Nanobody variants against a Victivallis Hpt domain

A methionine at the end of a helix, just ahead of a short glycine-leucine loop, is the landmark of this site on an Hpt domain-containing protein from Victivallis. The binder is a 121-residue nanobody. All structures and binding effects here are computed, not measured, and may be mistaken.

Target, possibly one domain of the protein: MKEMIVAYIRDNMGLDEEFAGELIDDYRSTITEYIGKAHAAIEASDAAEMRRIGHTIKGFSANIGAEPVRVLGLKLQEAGEAGDVAAGSGLVEEIEGAISAL

Starting nanobody: QVQLVETGGGLVQPGGSLRLSCAASGFTISENTMGWARQVPGKGLEWVSYIFISGLLYYQDSVKGRFTISRDNAKSTVYLQMNSLKPEDTAVYYCATGQLDDDVGGAIESWGQGTQVTVSS

Predicted starting complex, target first:
Amino acid sequence: MKEMIVAYIRDNMGLDEEFAGELIDDYRSTITEYIGKAHAAIEASDAAEMRRIGHTIKGFSANIGAEPVRVLGLKLQEAGEAGDVAAGSGLVEEIEGAISAL
Amino acid sequence: QVQLVETGGGLVQPGGSLRLSCAASGFTISENTMGWARQVPGKGLEWVSYIFISGLLYYQDSVKGRFTISRDNAKSTVYLQMNSLKPEDTAVYYCATGQLDDDVGGAIESWGQGTQVTVSS
């Protein structure tokens, strides 16, 4: 995944490889922060907040070409739209697993 | 209803300063990557600066040290402070966001009509 992201950042954002590393580190930290917010939203049964978090994870992942996480973020958004807070925990765990490999 | 409206362009002499503003509506700017692009005559469209969700900043080499991107989340506004302007900075400047709104993939970019910056004697 990391090599695909570096290529995407270079080719689609016009960023050099040195900054790509910095952006990937920033992305990992940001998604980790949003994972925490997702856990809080799920604990509070806040489906609307879970939807917003899913949308943010999807959007940032798309910007850098992190397709596996974009798909998971979209699923989290869709679960929030459906009011299915229970589905959110498993999706968040998959997102955690995906970004830990970066 | 995502809208981005750029203002603050104009004619300035070399060495001058301008501050561009991008008023955003229909979304939360702090939850999205925001950027400035410019259409330089003869060079096409190029990215100038990004501000990422965390506040991480990017500047293309030609503007580093002269341009500063910032945001005011309470006012839903992104700024580009442009100092030490050069004739090469002459362009139409666009504010943009890379938010995706569907499951097909790809970025949906929302940007306004742009604001003209002209640096000339």

Numbering runs sequentially along each chain rather than following an antibody scheme. That methionine is the target's Met13, and the starting CDR2 covers it along with Leu15, Phe19, Leu23 and Phe60. Every replacement is in the nanobody, and each variant is built on and compared with the baseline, meaning the best design so far.

1. The predicted binding outcome for p.Ile53Pro/p.Gly98His is a gain. In CDR2, Pro53 rests on target Phe60 as isoleucine does. In CDR3, His98 trades glycine's backbone hydrogen bond to target Asn63 for glancing contacts with Asn12, Met13 and Asn63. The pose shifts, and the binder's Glu31 salt bridge to target Arg52 disappears. Proline may stiffen the loop, but the contacts don't explain the gain. Both replacements enter the baseline.

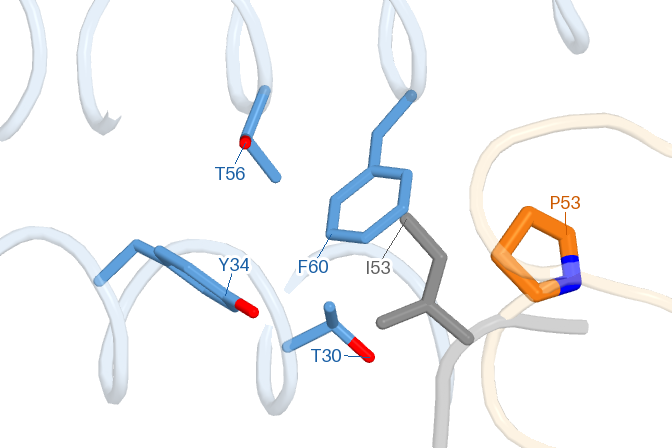
Position 53 in p.Ile53Pro, with the old side chain gray, the new one orange, and target residues including Thr56 and Phe60 blue. Throughout, dashed lines are the polar contacts of just the one model drawn; the text counts only contacts that most of the models share.

2. For binding to the target, p.Tyr58Trp/p.Val104Ile is predicted to be beneficial. CDR2's Trp58 keeps tyrosine's contacts with target Leu15 and Phe19, and its larger ring plausibly covers them better. Position 104 in CDR3 makes no lasting contact either way, though its contribution isn't tested separately. Both are carried forward.

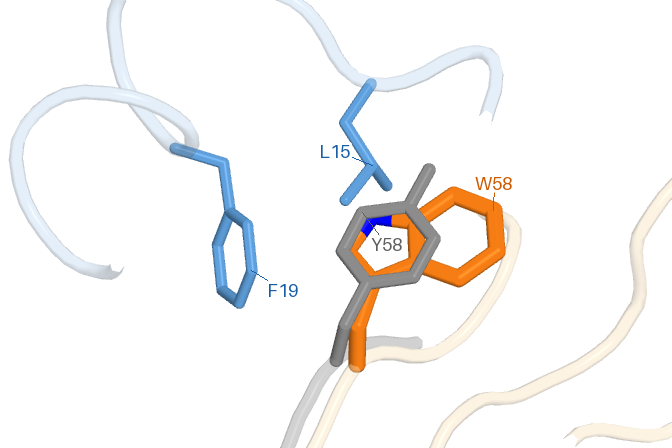
The p.Tyr58Trp replacement beside target Leu15 and Phe19.

3. Predicted affinity after p.Tyr50Ile/p.Leu56His is sharply reduced. CDR2's Tyr50 hydrogen-bonds to the target's Met13 backbone and lies against Met13 and Leu15, whereas Ile50 only grazes Leu15. His56 keeps leucine's contacts with target Phe19, Leu23 and Asp26, but is more polar. Either change could hurt, and the baseline stays.

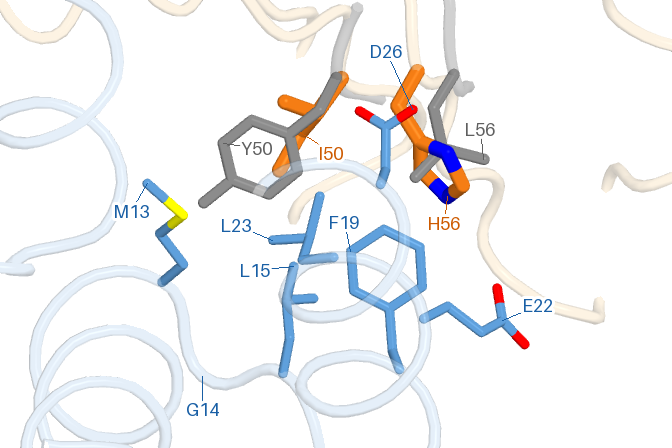
The p.Tyr50Ile/p.Leu56His pair with target Met13, Leu15, Phe19, Leu23 and Asp26.

4. With p.Phe52Leu/p.Pro53Thr, the computed outcome is a large loss. No reliable pose emerges, so the new contacts are unknown. In the baseline, CDR2's Phe52 spans target Met13, Phe19 and Leu23 while Pro53 meets Phe60. Leucine may underfill that space, and threonine may loosen the loop. Neither is kept.

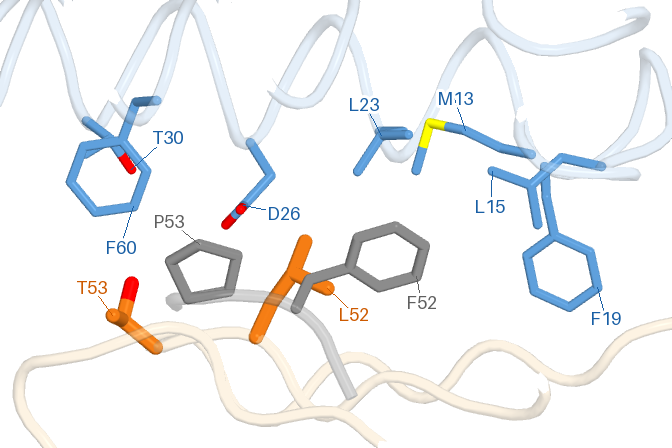
The p.Phe52Leu/p.Pro53Thr pair with target Met13, Phe19, Leu23 and Phe60.

5. In CDR1, p.Asn32Ile/p.Thr33Gly is modelled as detrimental to binding. Position 32 only brushes target Asn63 either way. Gly33 keeps the backbone hydrogen bond to Asn63 but loses threonine's packing there. The binder's Tyr50 also switches its hydrogen bond from target Met13 to Asn63 and leaves Leu15, suggesting that Thr33 helps position it. The pair is dropped.

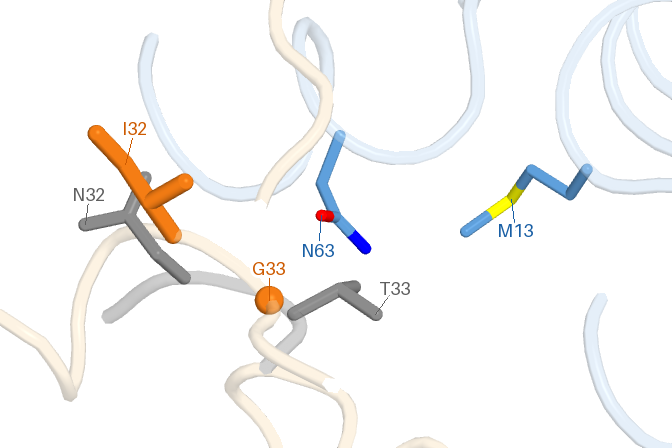
The p.Asn32Ile/p.Thr33Gly pair near target Met13 and Asn63.

6. Expected affinity after p.Phe52Asp/p.Pro53Val/p.Leu100Ile is greatly reduced, and the model finds no dependable placement. Aspartate would put a charge where Phe52 meets target Met13, Phe19 and Leu23, a likely penalty. However, Pro53 against target Phe60 and CDR3's Leu100 against Ala62 change too, so blame can't be assigned. The baseline holds.

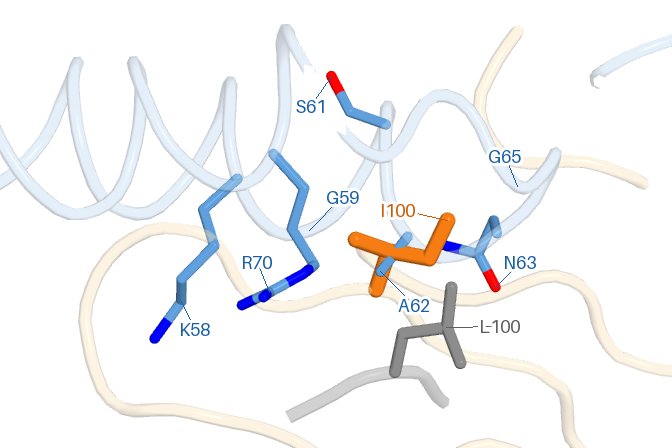
The p.Leu100Ile replacement, laid onto the earlier design's pose, near target Lys58, Ala62 and Arg70.

7. The predicted outcome for p.Tyr50Arg/p.Leu56Ile is a large loss, with no trustworthy pose. Arginine would bring a charge to Tyr50's spot on target Met13 and Leu15. Isoleucine branches closer to the backbone than leucine and may fit target Phe19 and Leu23 less well. Both are discarded.

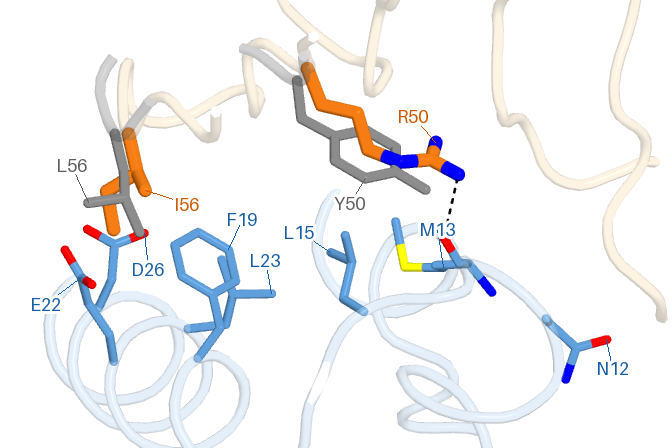
The p.Tyr50Arg/p.Leu56Ile pair with target Met13, Leu15, Phe19 and Leu23.

8. For binding, the CDR3 set p.Gln99Arg/p.Leu100Asp/p.Glu109Ile is computed to be beneficial. Leu100 simply leans on target Ala62, while Asp100 keeps that contact and forms salt bridges with Lys58 and Arg70. Arg99 and Ile109, at previously unengaged positions, skim target Asn63 and Asn12 respectively. The binder also gains backbone hydrogen bonds from His98 to Asn63 and Gly105 to Arg70, plus Ala107 packing against Ala62. Charge pairing is the likeliest explanation, though it isn't isolated. All three join the baseline.

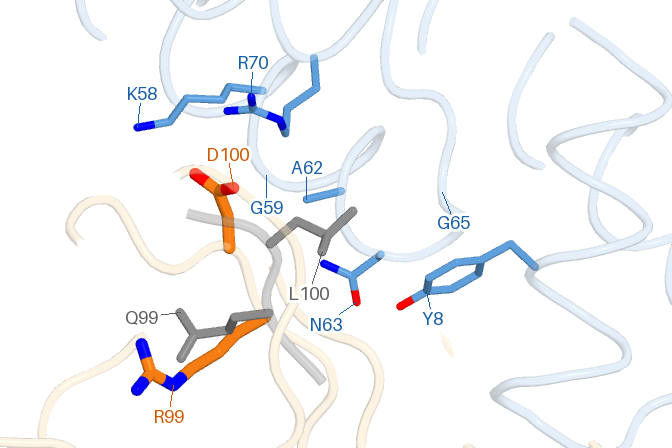
The p.Gln99Arg/p.Leu100Asp replacements near target Lys58, Ala62, Asn63 and Arg70.

9. Modelled affinity after p.Ser54Asn/p.Asp100Met is much reduced. Met100 touches target Lys58, Ala62 and Arg70 but cannot form aspartate's salt bridges. CDR2's Asn54 keeps serine's hydrogen bond to target Asp26 and adds packing, while the binder loses Leu56's contact with Asp26 and His98's bond to Asn63. Touching the basic residues appears a poor substitute for matching their charge. The variant is set aside.

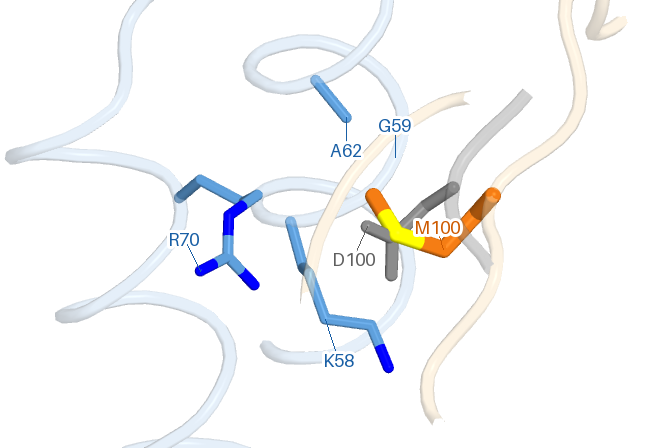
The p.Asp100Met replacement with target Lys58, Ala62 and Arg70.

10. The expected outcome for p.Thr33Phe/p.Phe52Glu is a heavy loss, and the docking is too uncertain to read. Baseline Thr33 touches target Met13 and hydrogen-bonds to Asn63 through both backbone and side chain. Phenylalanine could crowd that spot, while Glu52 would bring charge to the target's hydrophobic patch. Neither carries forward.

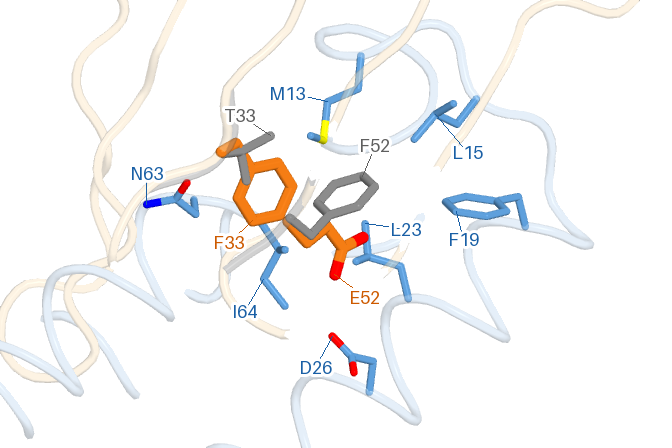
The p.Thr33Phe/p.Phe52Glu pair, laid onto the earlier design's pose, with target Met13, Phe19, Leu23 and Asn63.

11. For binding, p.Thr33Asn/p.Phe52Tyr/p.Leu56Tyr is predicted to be strongly detrimental, again without a credible pose. Two tyrosines would add bulk and hydroxyls where Phe52 and Leu56 share target Phe19 and Leu23, and Asn33 may not reproduce threonine's fit at Asn63. Staying aromatic at 52 doesn't rescue this combination, so the baseline remains.

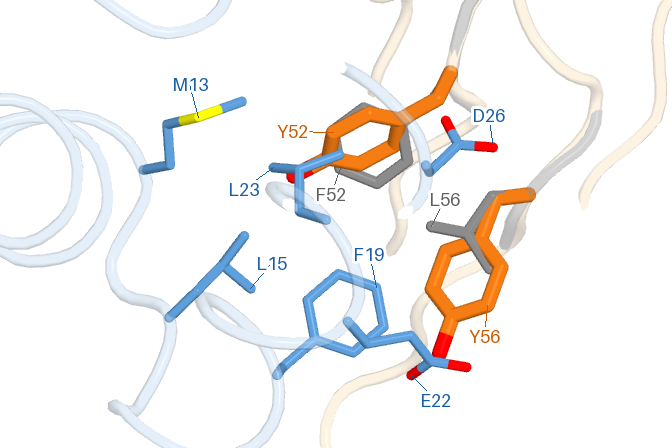
The p.Phe52Tyr/p.Leu56Tyr replacements, laid onto the earlier design's pose, near target Phe19, Leu23 and Asp26.

12. Computed affinity after p.Pro53Ile/p.Trp58Tyr/p.Ala107Pro is reduced. Each position keeps its target partners: Phe60 for 53, Leu15 and Phe19 for 58, and Tyr8 and Ala62 for 107. The contacts therefore don't explain the drop. Two replacements restore starting residues, which is consistent with Pro53 or Trp58 being useful. None is retained.

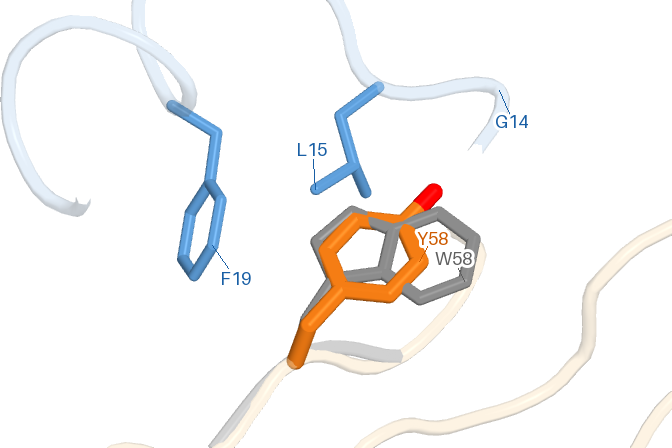
The p.Trp58Tyr replacement beside target Gly14, Leu15 and Phe19.

13. The modelled outcome for p.Tyr50Leu/p.His98Phe is a loss. Leu50 preserves packing against target Met13 and Leu15 but has no hydroxyl for the Met13 backbone. Phe98 keeps histidine's Met13 contact and backbone bond to Asn63, but gives up target Asn12. Either missing interaction could matter, and the baseline stands.

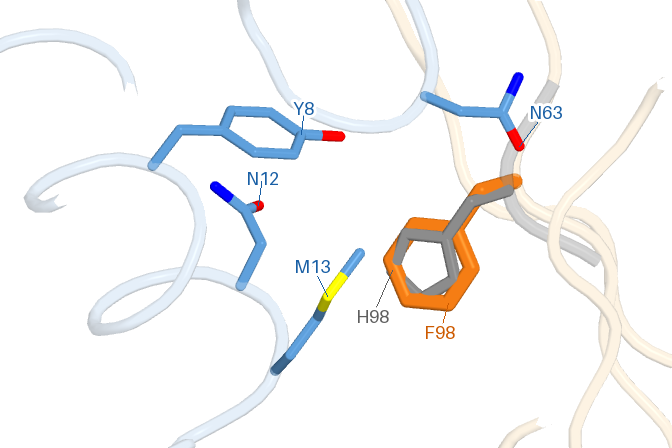
The p.His98Phe replacement among target Tyr8, Asn12, Met13 and Asn63.

14. For binding, p.Thr33Val/p.His98Phe is expected to be roughly neutral. Val33 touches target Asn63 without threonine's hydrogen bonds or Met13 contact. Phe98 retains only Met13, and the binder's Ala107 leaves target Tyr8. These interactions seem dispensable here, which points toward Tyr50's replacement as the cost in variant 13. The baseline is unchanged.

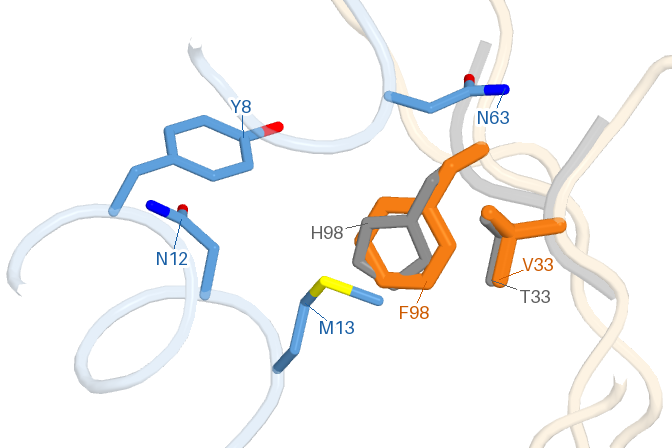
The p.Thr33Val/p.His98Phe pair near target Asn12, Met13 and Asn63.

15. Predicted affinity after p.Ser54Lys/p.Asp102Pro is steeply reduced. Lys54 lies along target Asp26 and Thr30 and reaches Glu33 for a salt bridge, but serine's hydrogen bond to Asp26 goes, as does the binder's Leu56 contact there. In CDR3, Pro102 forfeits aspartate's salt bridge with target Lys58. The new charge pair apparently cannot cover these losses, and neither replacement stays.

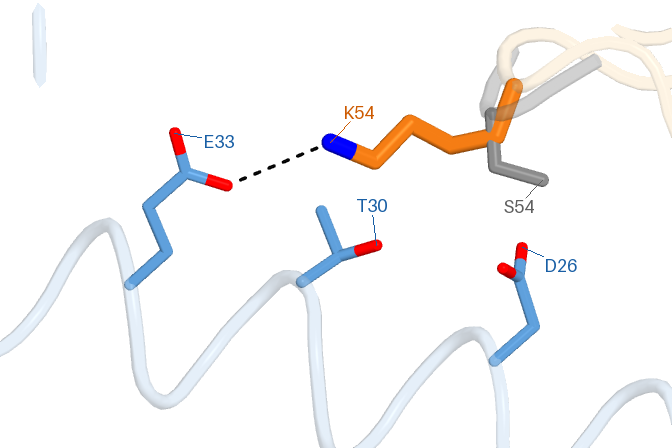
The p.Ser54Lys replacement with target Asp26, Thr30 and Glu33.

16. The computed outcome for p.Thr33Ile/p.Ala107Pro is about a wash. Ile33 contacts target Met13 and Asn63 without threonine's hydrogen bonds, and Pro107 keeps Tyr8 but loses Ala62. The binder's His98 bond to Asn63 also goes, along with Asp100's packing on Lys58 and salt bridge to Arg70. The contacts don't explain why this costs so little, though a beta-branched shape at 33 may suffice. The baseline carries on.

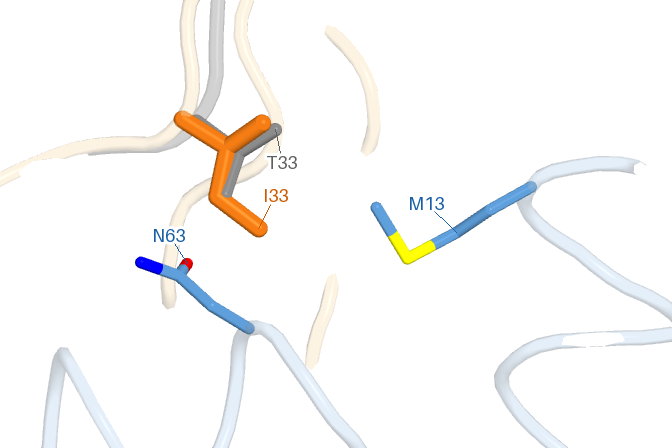
The p.Thr33Ile replacement beside target Met13 and Asn63.

17. For binding, p.Tyr50Val/p.Leu57Pro is modelled as severely detrimental. Val50 loses all of tyrosine's steady contacts with target Met13 and Leu15. Pro57 grazes target Phe19 just as leucine does, but could distort CDR2. The binder's CDR3 also loses its hydrogen bonds to Asn63 and Arg70 and its Arg70 salt bridge. The pair is not adopted.

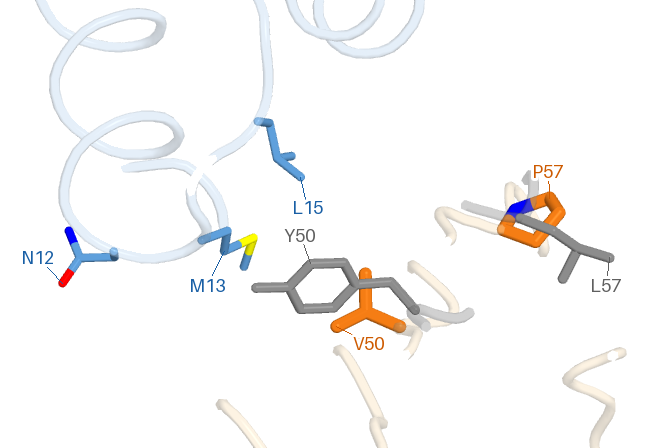
The p.Tyr50Val/p.Leu57Pro pair near target Asn12, Met13 and Leu15.

The best design overall is variant 8, carrying p.Ile53Pro/p.Tyr58Trp/p.Gly98His/p.Gln99Arg/p.Leu100Asp/p.Val104Ile/p.Glu109Ile. It is predicted to bind far better than the start, with a confidently modelled interface.

Final nanobody: QVQLVETGGGLVQPGGSLRLSCAASGFTISENTMGWARQVPGKGLEWVSYIFPSGLLWYQDSVKGRFTISRDNAKSTVYLQMNSLKPEDTAVYYCATHRDDDDIGGAIISWGQGTQVTVSS

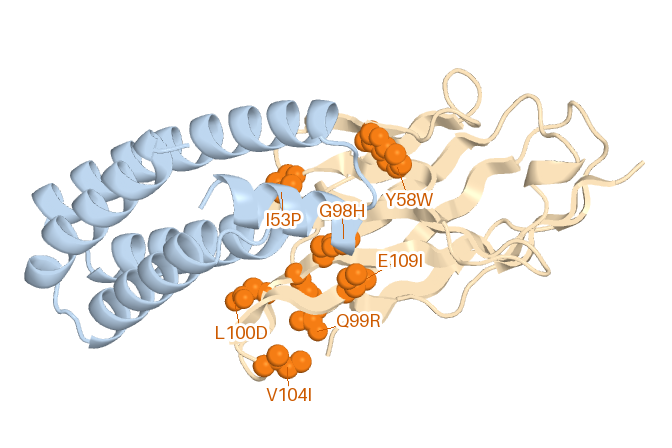
The whole final complex, with the target pale blue, the binder pale orange, and side chains that differ from the start as orange spheres.

The predictions favor hydrophobic CDR2 coverage of the target's Met13, Leu15, Phe19, Leu23 and Phe60, supplied by Phe52, Pro53, Leu56 and Trp58. They also favor Tyr50, which combines packing with a hydrogen bond to the Met13 backbone. At the edges, they prefer a small hydrogen-bonding Ser54 facing target Asp26, and acidic Asp100 and Asp102 facing the target's Lys58 and Arg70 patch. Near target Asn63 there is more freedom: binder position 33 accepts threonine, valine or isoleucine, and 98 accepts histidine or phenylalanine.

Since every variant changes several residues, the cautions are inferences. The predictions argue against charge or reshaping at binder positions 50, 52 and 56, glycine at 33, larger side chains at 54, and removing the carboxylates at 100 and 102.